The target was a bacterial thioredoxin, a small protein that reduces disulfide bonds through a pair of cysteines. The site lay around that cysteine motif and consisted mostly of loops, which offered exposed backbone for hydrogen bonding beside several nonpolar side chains.

Target sequence: MRLLMIAAMLLLTTTAMAEIPSATDAVISQALTSGKPTVIDLGARTCIPCKKMAPILEGLSREYRSKASVLFIDVHEDKAAASKFRVQMIPTQIFFNGQGKEVKRHVGFMDRTDIVKELKAAGLK

Starting minibinder, 67 residues: SKEAFQELLRYIKENRLKPEMIRVPDKNNGKIEYYVAFIDKNGVAQAYYMIDDEEEEKEAKRRLKAQ

The two are predicted to dock like this:
């Protein structure tokens, strides 16, 4: 009983700021072929407006796990990504429909409400 | 593309963003990353334009002045 309480208290003390890891090519390909809408946020960990995106993306990724793909690409970890997606400004959000086709882009900070609106326009039910 | 750059200029003007050249150290590799930060009237950065080299920096400055 005492060991179980100590283990439970230790579990409750682990509150790290969660950030979505940078998506690999495999994760992106799976998302774009999943039949679900996708948002990809291209950014950098040192970029101030990108840092403001991080908790929003993490929350949406958890909330919509089964209904949409919410992805992040770090342009410094994946140096080819900015060229591949033709992105010069960060953060940039790119929205894809369930057929994997790009339907919208947005440059700069984007709040939760606007991201959900665009995901719904891309097919989120 | 030229259309994408024109949309950027419209975004800057409509949101009254001011450009600021910034340098950000990358702690992992010791390199300096160069950006044009777009700052709102409250001093908050809204977006960063990535600069690959010195020539691109000069071109970005030129285009921002032409507004």

In the starting model, the binder's third strand ran along these loops, with Gln46, Tyr48 and Met50 pairing backbone to backbone with target Phe109, Ile90 and Gln88, respectively. Binder Leu8, Phe38 and Tyr49 gathered around target Met89, while Glu33 and Tyr35 on the second strand met target His76. All structures and changes in binding described here came from prediction, with nothing measured at the bench. Each variant was compared with the baseline, meaning the best design up to that point.

The replacement p.Ala47Val, in the third strand, was predicted to be harmless but no improvement, and it was not kept. Alanine had only grazed target Pro49, Met89, Ile90, Pro91, Val107 and Gly108, whereas valine packed against Met89. Binder Asp52 gained a hydrogen bond to target Gln88, but Phe38 left target Met89 and Gln46 lost its backbone bond to target Phe109. The gains and losses may have cancelled.

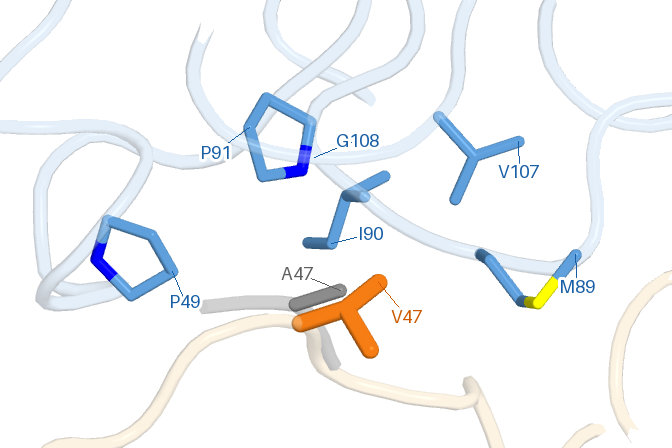
The p.Ala47Val site, with the old side chain in gray, the new one in orange, and target Pro49, Met89, Ile90, Pro91, Val107 and Gly108 in blue. Dashes in these pictures mark polar contacts in a single prediction; the description keeps to bonds found in a majority of the models.

Combining p.Tyr48Gln and p.Met50Ile on the same strand sent computed binding sharply down. Tyr48 had covered target Cys47 and Pro49, and Met50 had lain against target Val87, Gln88 and Ile90. The variant could not be placed reliably on the target, so its contacts were unknown, and neither replacement could be blamed individually.

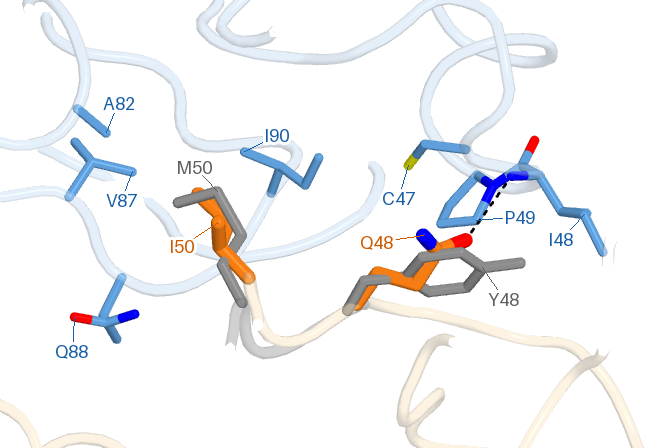
The replacements p.Tyr48Gln and p.Met50Ile, with target Cys47, Pro49, Val87, Gln88 and Ile90 among the residues drawn.

A variant carrying p.Glu33Asp and p.Tyr49Gln ranked far worse than the baseline, which remained the starting design. It too lacked a trustworthy binding mode. Shortening the side chain that rested on target His76 could have been responsible, as could removing the aromatic ring from target Gln88 and Met89.

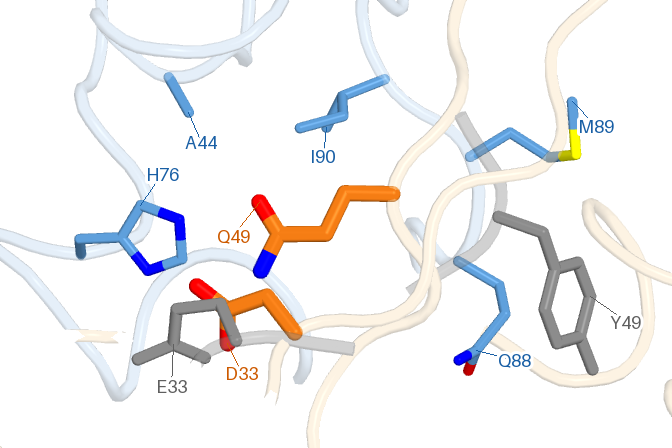
The p.Glu33Asp and p.Tyr49Gln variant laid onto the earlier design's pose, beside target Ala44, His76, Gln88, Met89 and Ile90.

With p.Glu33Leu, computed binding went up markedly, and this variant became the baseline. Glutamate had packed only against target His76, while leucine reached Thr46 as well. A nonpolar side chain probably suited the threonine methyl group and histidine ring, without the cost of partly burying a charge. Binder Tyr35 also gained a hydrogen bond to target Thr46, and in the first helix Tyr11 settled onto target Met89 and Val107 as Leu8 came away from Met89.

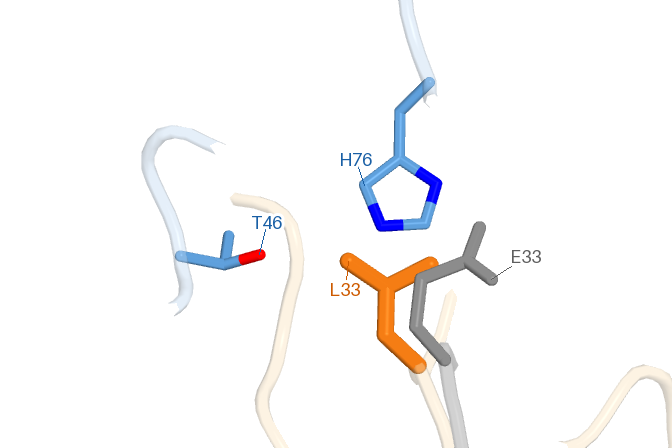
The p.Glu33Leu replacement next to target Thr46 and His76.

The charge reversal p.Lys2Glu scored about level with the new baseline and was not carried forward. Neither side chain at this end of the first helix made a lasting contact with the target, which fitted the lack of effect.

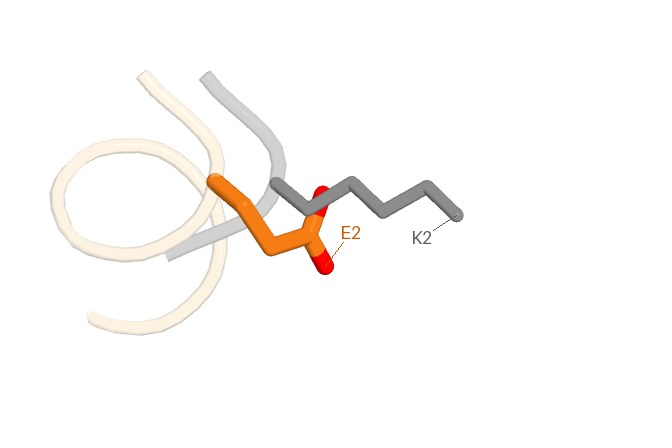
The p.Lys2Glu site, with no target residue near enough to draw.

In the loop before the third strand, p.Ala45Ser was predicted to be harmful. Alanine had sat against target Pro49, but serine merely brushed Ile48 and Pro49. A hydroxyl was presumably a poor match for this nonpolar patch, and the return of binder Leu8 to target Met89 did not make up for it.

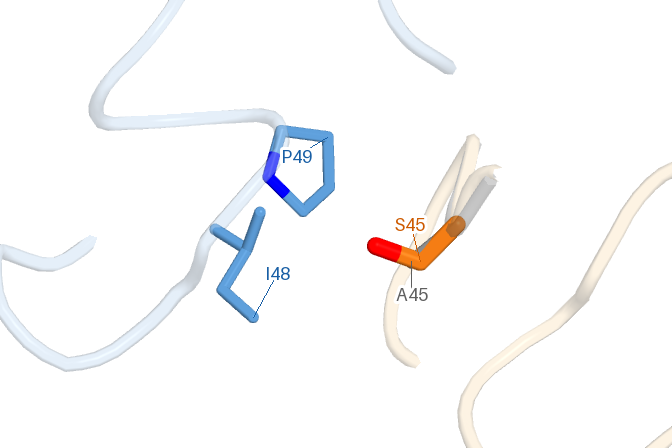
The p.Ala45Ser replacement beside target Ile48 and Pro49.

The p.Glu56Asp variant, altered in the second helix, ranked worse. Neither residue engaged the target steadily, and the only contact change was binder Leu8 regaining target Met89, so the contacts did not explain the result. The lower helix propensity of aspartate was one possible cause.

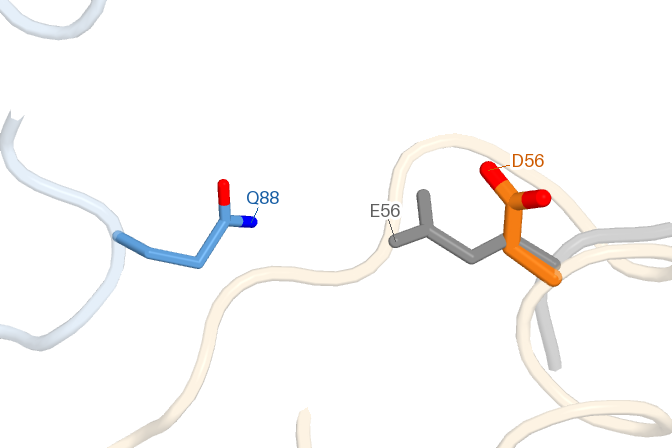
The p.Glu56Asp site, shown with target Gln88.

Together, p.Leu33Met and p.Ala45Met scored below the baseline. Binder Met33 held on to target His76 but lost Thr46, and binder Met45 lay against target Ile48 instead of Pro49. Both side chains were still nonpolar, which suggested that shape mattered too, although their effects could not be separated.

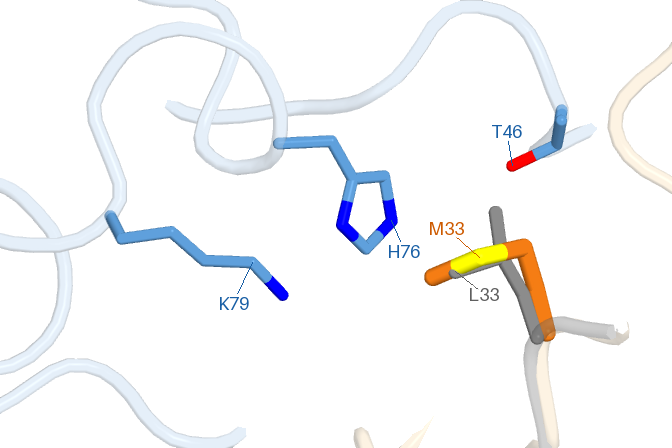
The p.Leu33Met replacement with target Thr46, His76 and Lys79.

Made on its own, p.Tyr48Gln was predicted to be very harmful. Glutamine still touched target Cys47 and Pro49, kept the backbone bond to Ile90, and added a hydrogen bond to the backbone of Ile48. Binder Leu8 and Ala45 even picked up contacts with target Met89 and Ile48, respectively. These changes did not account for the drop, but a slim, flexible amide may have covered the cysteine and proline less well than a broad aromatic ring.

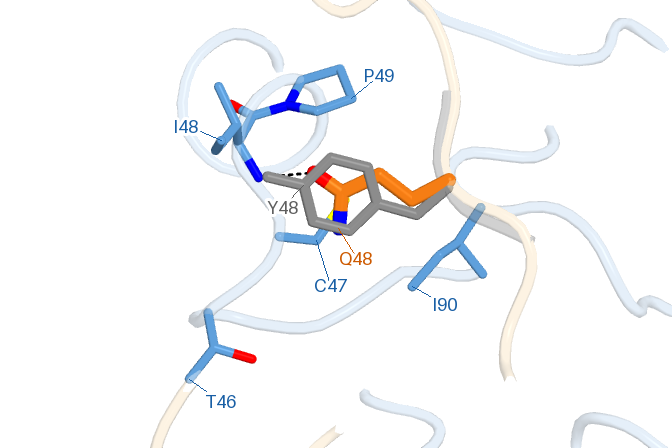
The p.Tyr48Gln replacement among target Thr46, Cys47, Ile48, Pro49 and Ile90.

At the same position, p.Tyr48Phe also ranked far worse. The ring stayed on target Cys47 and Pro49, and the backbone bond to Ile90 survived, but target Thr46 lost its contacts with binder Val24, Leu33 and Tyr35. The tyrosine hydroxyl may therefore have helped to seat the whole sheet. Taken with the glutamine result, this suggested that the position needed both a ring and a polar tip.

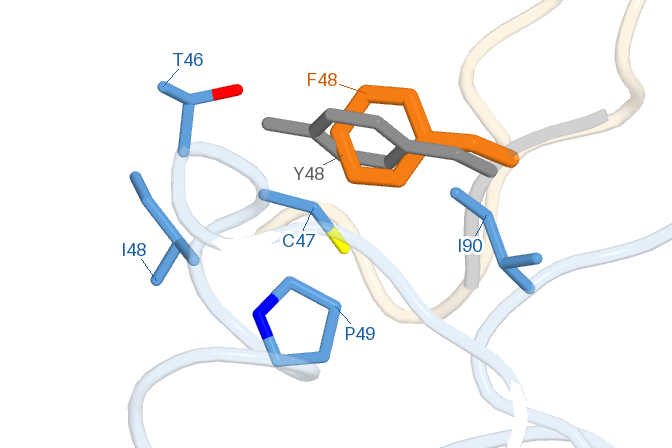
The p.Tyr48Phe replacement among target Thr46, Cys47, Ile48, Pro49 and Ile90.

Pairing p.Tyr35Phe with p.Tyr49Gln brought computed binding down steeply and left no dependable model of the complex. Phenylalanine lacked the hydroxyl that Tyr35 could offer in hydrogen bonds to target Thr46 and His76, while glutamine removed the ring lying against target Gln88 and Met89. Either loss, or both, could have mattered.

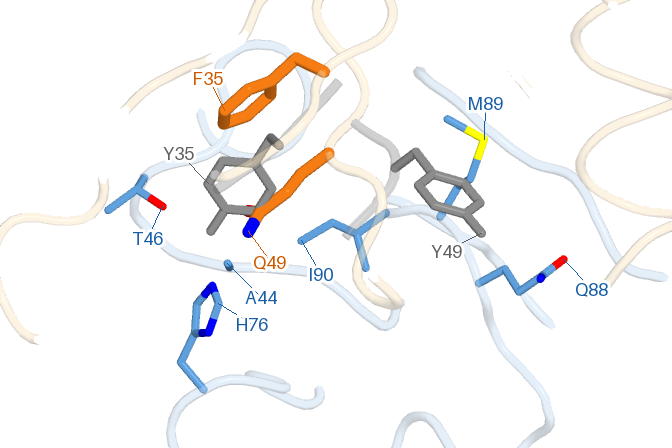
The replacements p.Tyr35Phe and p.Tyr49Gln with target Ala44, Thr46, His76, Gln88, Met89 and Ile90.

The single replacement p.Tyr35Leu scored far below the baseline. Its position on the target was uncertain, so no new contacts could be read. Leucine had neither the reach of tyrosine nor a group able to hydrogen bond with target Thr46 and His76, and nonpolar bulk alone was apparently not enough.

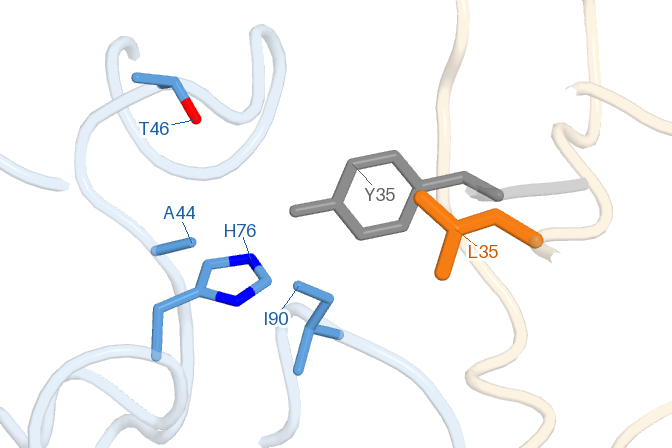
The p.Tyr35Leu site with target Ala44, Thr46, His76 and Ile90.

The combination of p.Tyr35Arg and p.Ala45Leu was predicted to be strongly harmful, again without a reliable docked arrangement. Arginine put a flexible, charged chain where tyrosine had bonded to target Thr46 and His76, and leucine added bulk where alanine had fitted against target Pro49. The share due to each remained unknown.

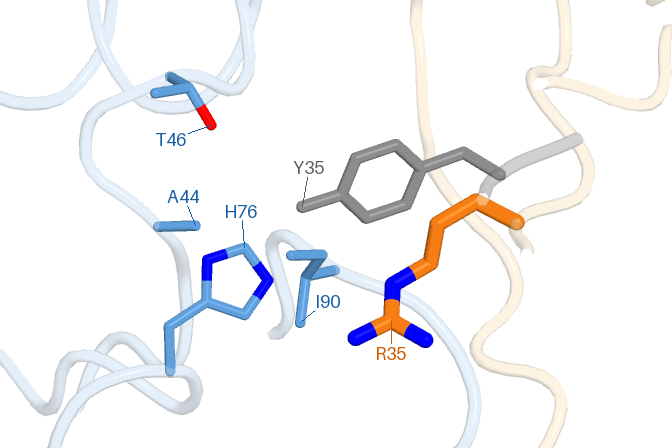
The p.Tyr35Arg site with target Ala44, Thr46, His76 and Ile90.

With p.Tyr35Glu and p.Val44Glu, the design ranked worse. Binder Glu35 kept a hydrogen bond to target His76 but not to Thr46. In the loop, Glu44 formed a salt bridge with target Lys52, which valine had scarcely reached, and binder Tyr48 gained packing against target Ile90. However, binder Val24 and Leu33 came off target Thr46, and Leu33 left His76 as well. Those losses seemed to outweigh the new charge pair.

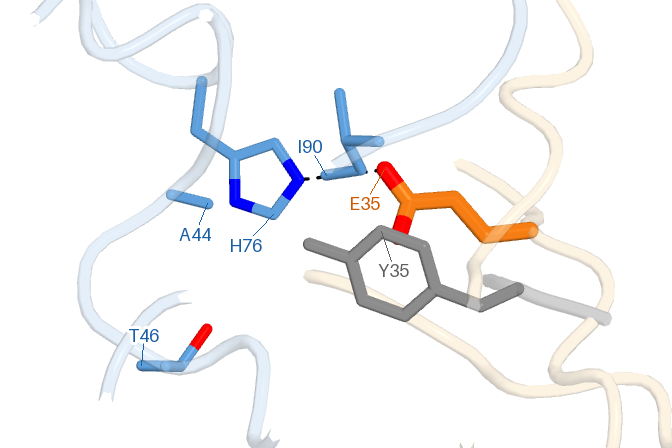
The p.Tyr35Glu site with target Ala44, Thr46, His76 and Ile90.

In the third strand, p.Gln46Met lowered computed binding. Glutamine and methionine made the same backbone hydrogen bond to target Phe109, so the contacts offered no explanation. The baseline still differed from the start only by Leu33.

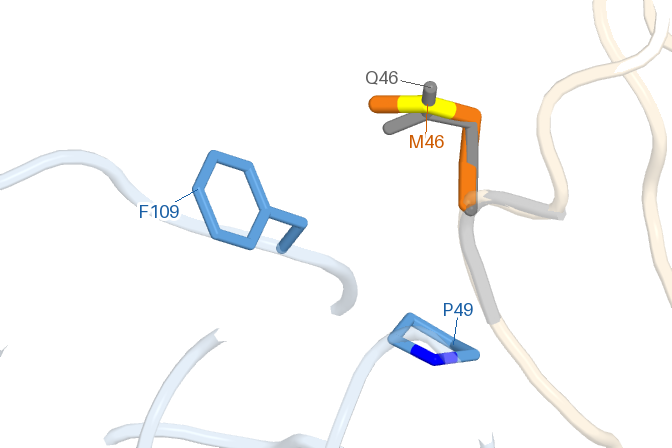
The p.Gln46Met replacement near target Pro49 and Phe109.

The p.Ala60Val variant scored far above the baseline and took its place. Neither alanine nor valine at this position in the second helix held a contact with the target, although binder Glu7 now packed against target Met89. The larger side chain may have improved the binder's internal packing and adjusted the first helix, but the contacts alone did not explain so large a gain.

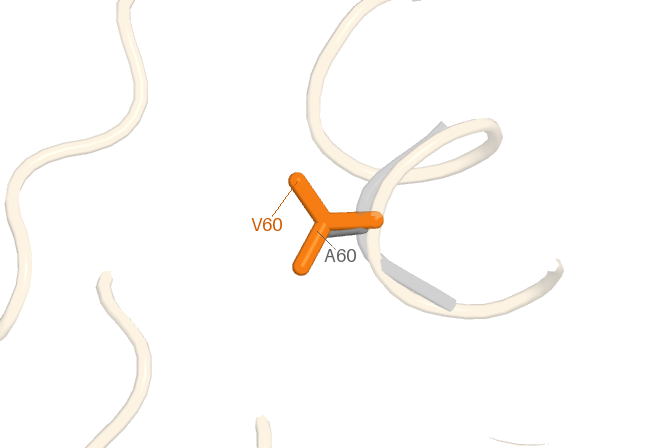
The p.Ala60Val site, with no target residue close enough to show.

In the first helix, p.Ala4Leu left computed binding essentially unchanged and was not retained. Leucine packed against target Gln88, which alanine had only skimmed. Extra nonpolar contact with this polar residue was apparently worth little.

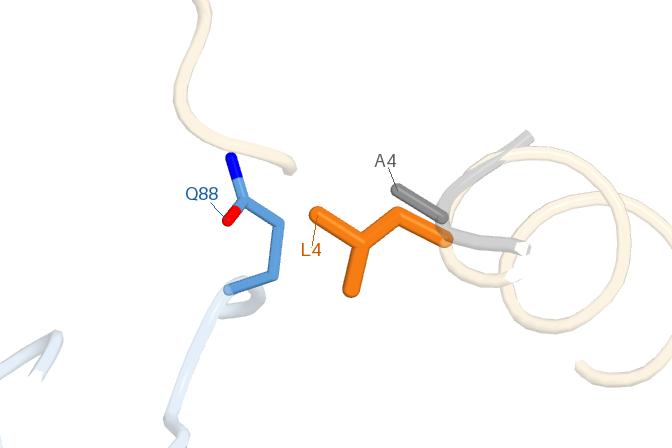
The p.Ala4Leu replacement beside target Gln88.

The pair p.Phe38Leu and p.Lys65Asp was predicted to be helpful, and both replacements were kept. On the second strand, Leu38 made only glancing contact with target Met89, where phenylalanine had packed. Position 65, in the second helix, had no stable target contact before or after. The contacts thus gave no clear reason for the gain, and neither replacement could be credited alone.

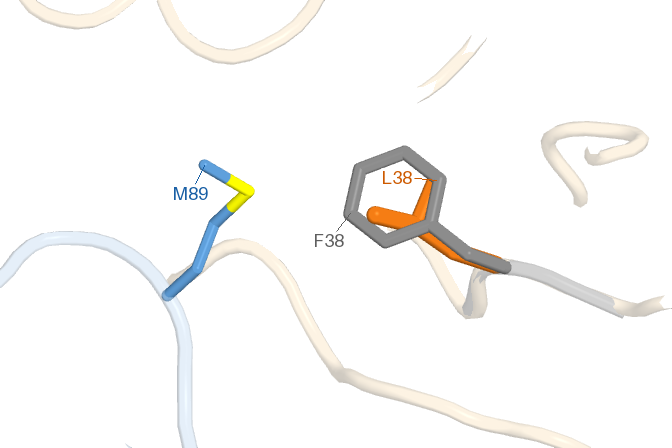
The p.Phe38Leu replacement beside target Met89.

The best design overall carried p.Glu33Leu, p.Phe38Leu, p.Ala60Val and p.Lys65Asp. It ranked far better than the start, and its interface was predicted with confidence.

Final sequence: SKEAFQELLRYIKENRLKPEMIRVPDKNNGKILYYVALIDKNGVAQAYYMIDDEEEEKEVKRRLDAQ

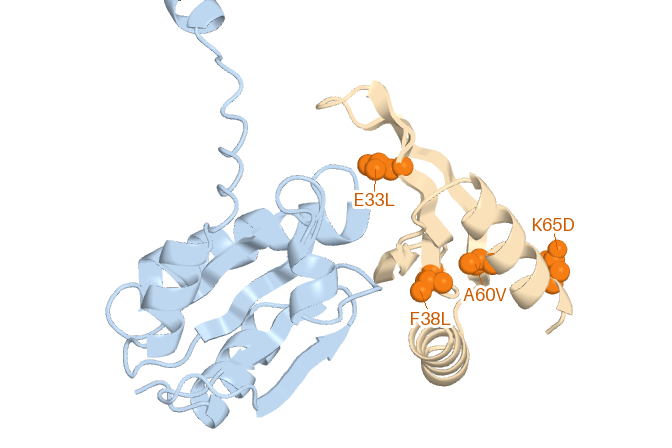
The whole final complex, with the target in pale blue, the binder in pale orange, and side chains that differ from the start as orange spheres.

The predictions favored a binder strand whose backbone paired with target Gln88, Ile90 and Phe109, together with tyrosines at binder positions 48 and 35. In the final model, Tyr48 covered target Cys47 and Pro49 and hydrogen bonded to the Ile48 backbone, while Tyr35 bridged target Thr46 and His76. Every variant that replaced either tyrosine ranked worse. Nearby, leucine was the best residue tried at position 33, where it lay against target His76 and joined binder Val24 on target Thr46. A small alanine was preferred at position 45, against target Pro49, and glutamine was preferred to methionine at position 46.

On the other side of the site, binder Glu7, Tyr11 and Tyr49 surrounded target Met89, and binder Met50 reached target Val75, Val87, Gln88 and Ile90. The predictions supported keeping the aromatic Tyr49 and the long, nonpolar Met50, though each was changed only alongside another residue. They also favored valine at position 60, away from the interface, and Leu38 with Asp65 as a pair. They argued against a polar serine at position 45, aspartate at helical position 56, and changes that loosened the hold on target Thr46 and His76, even when a new salt bridge formed elsewhere.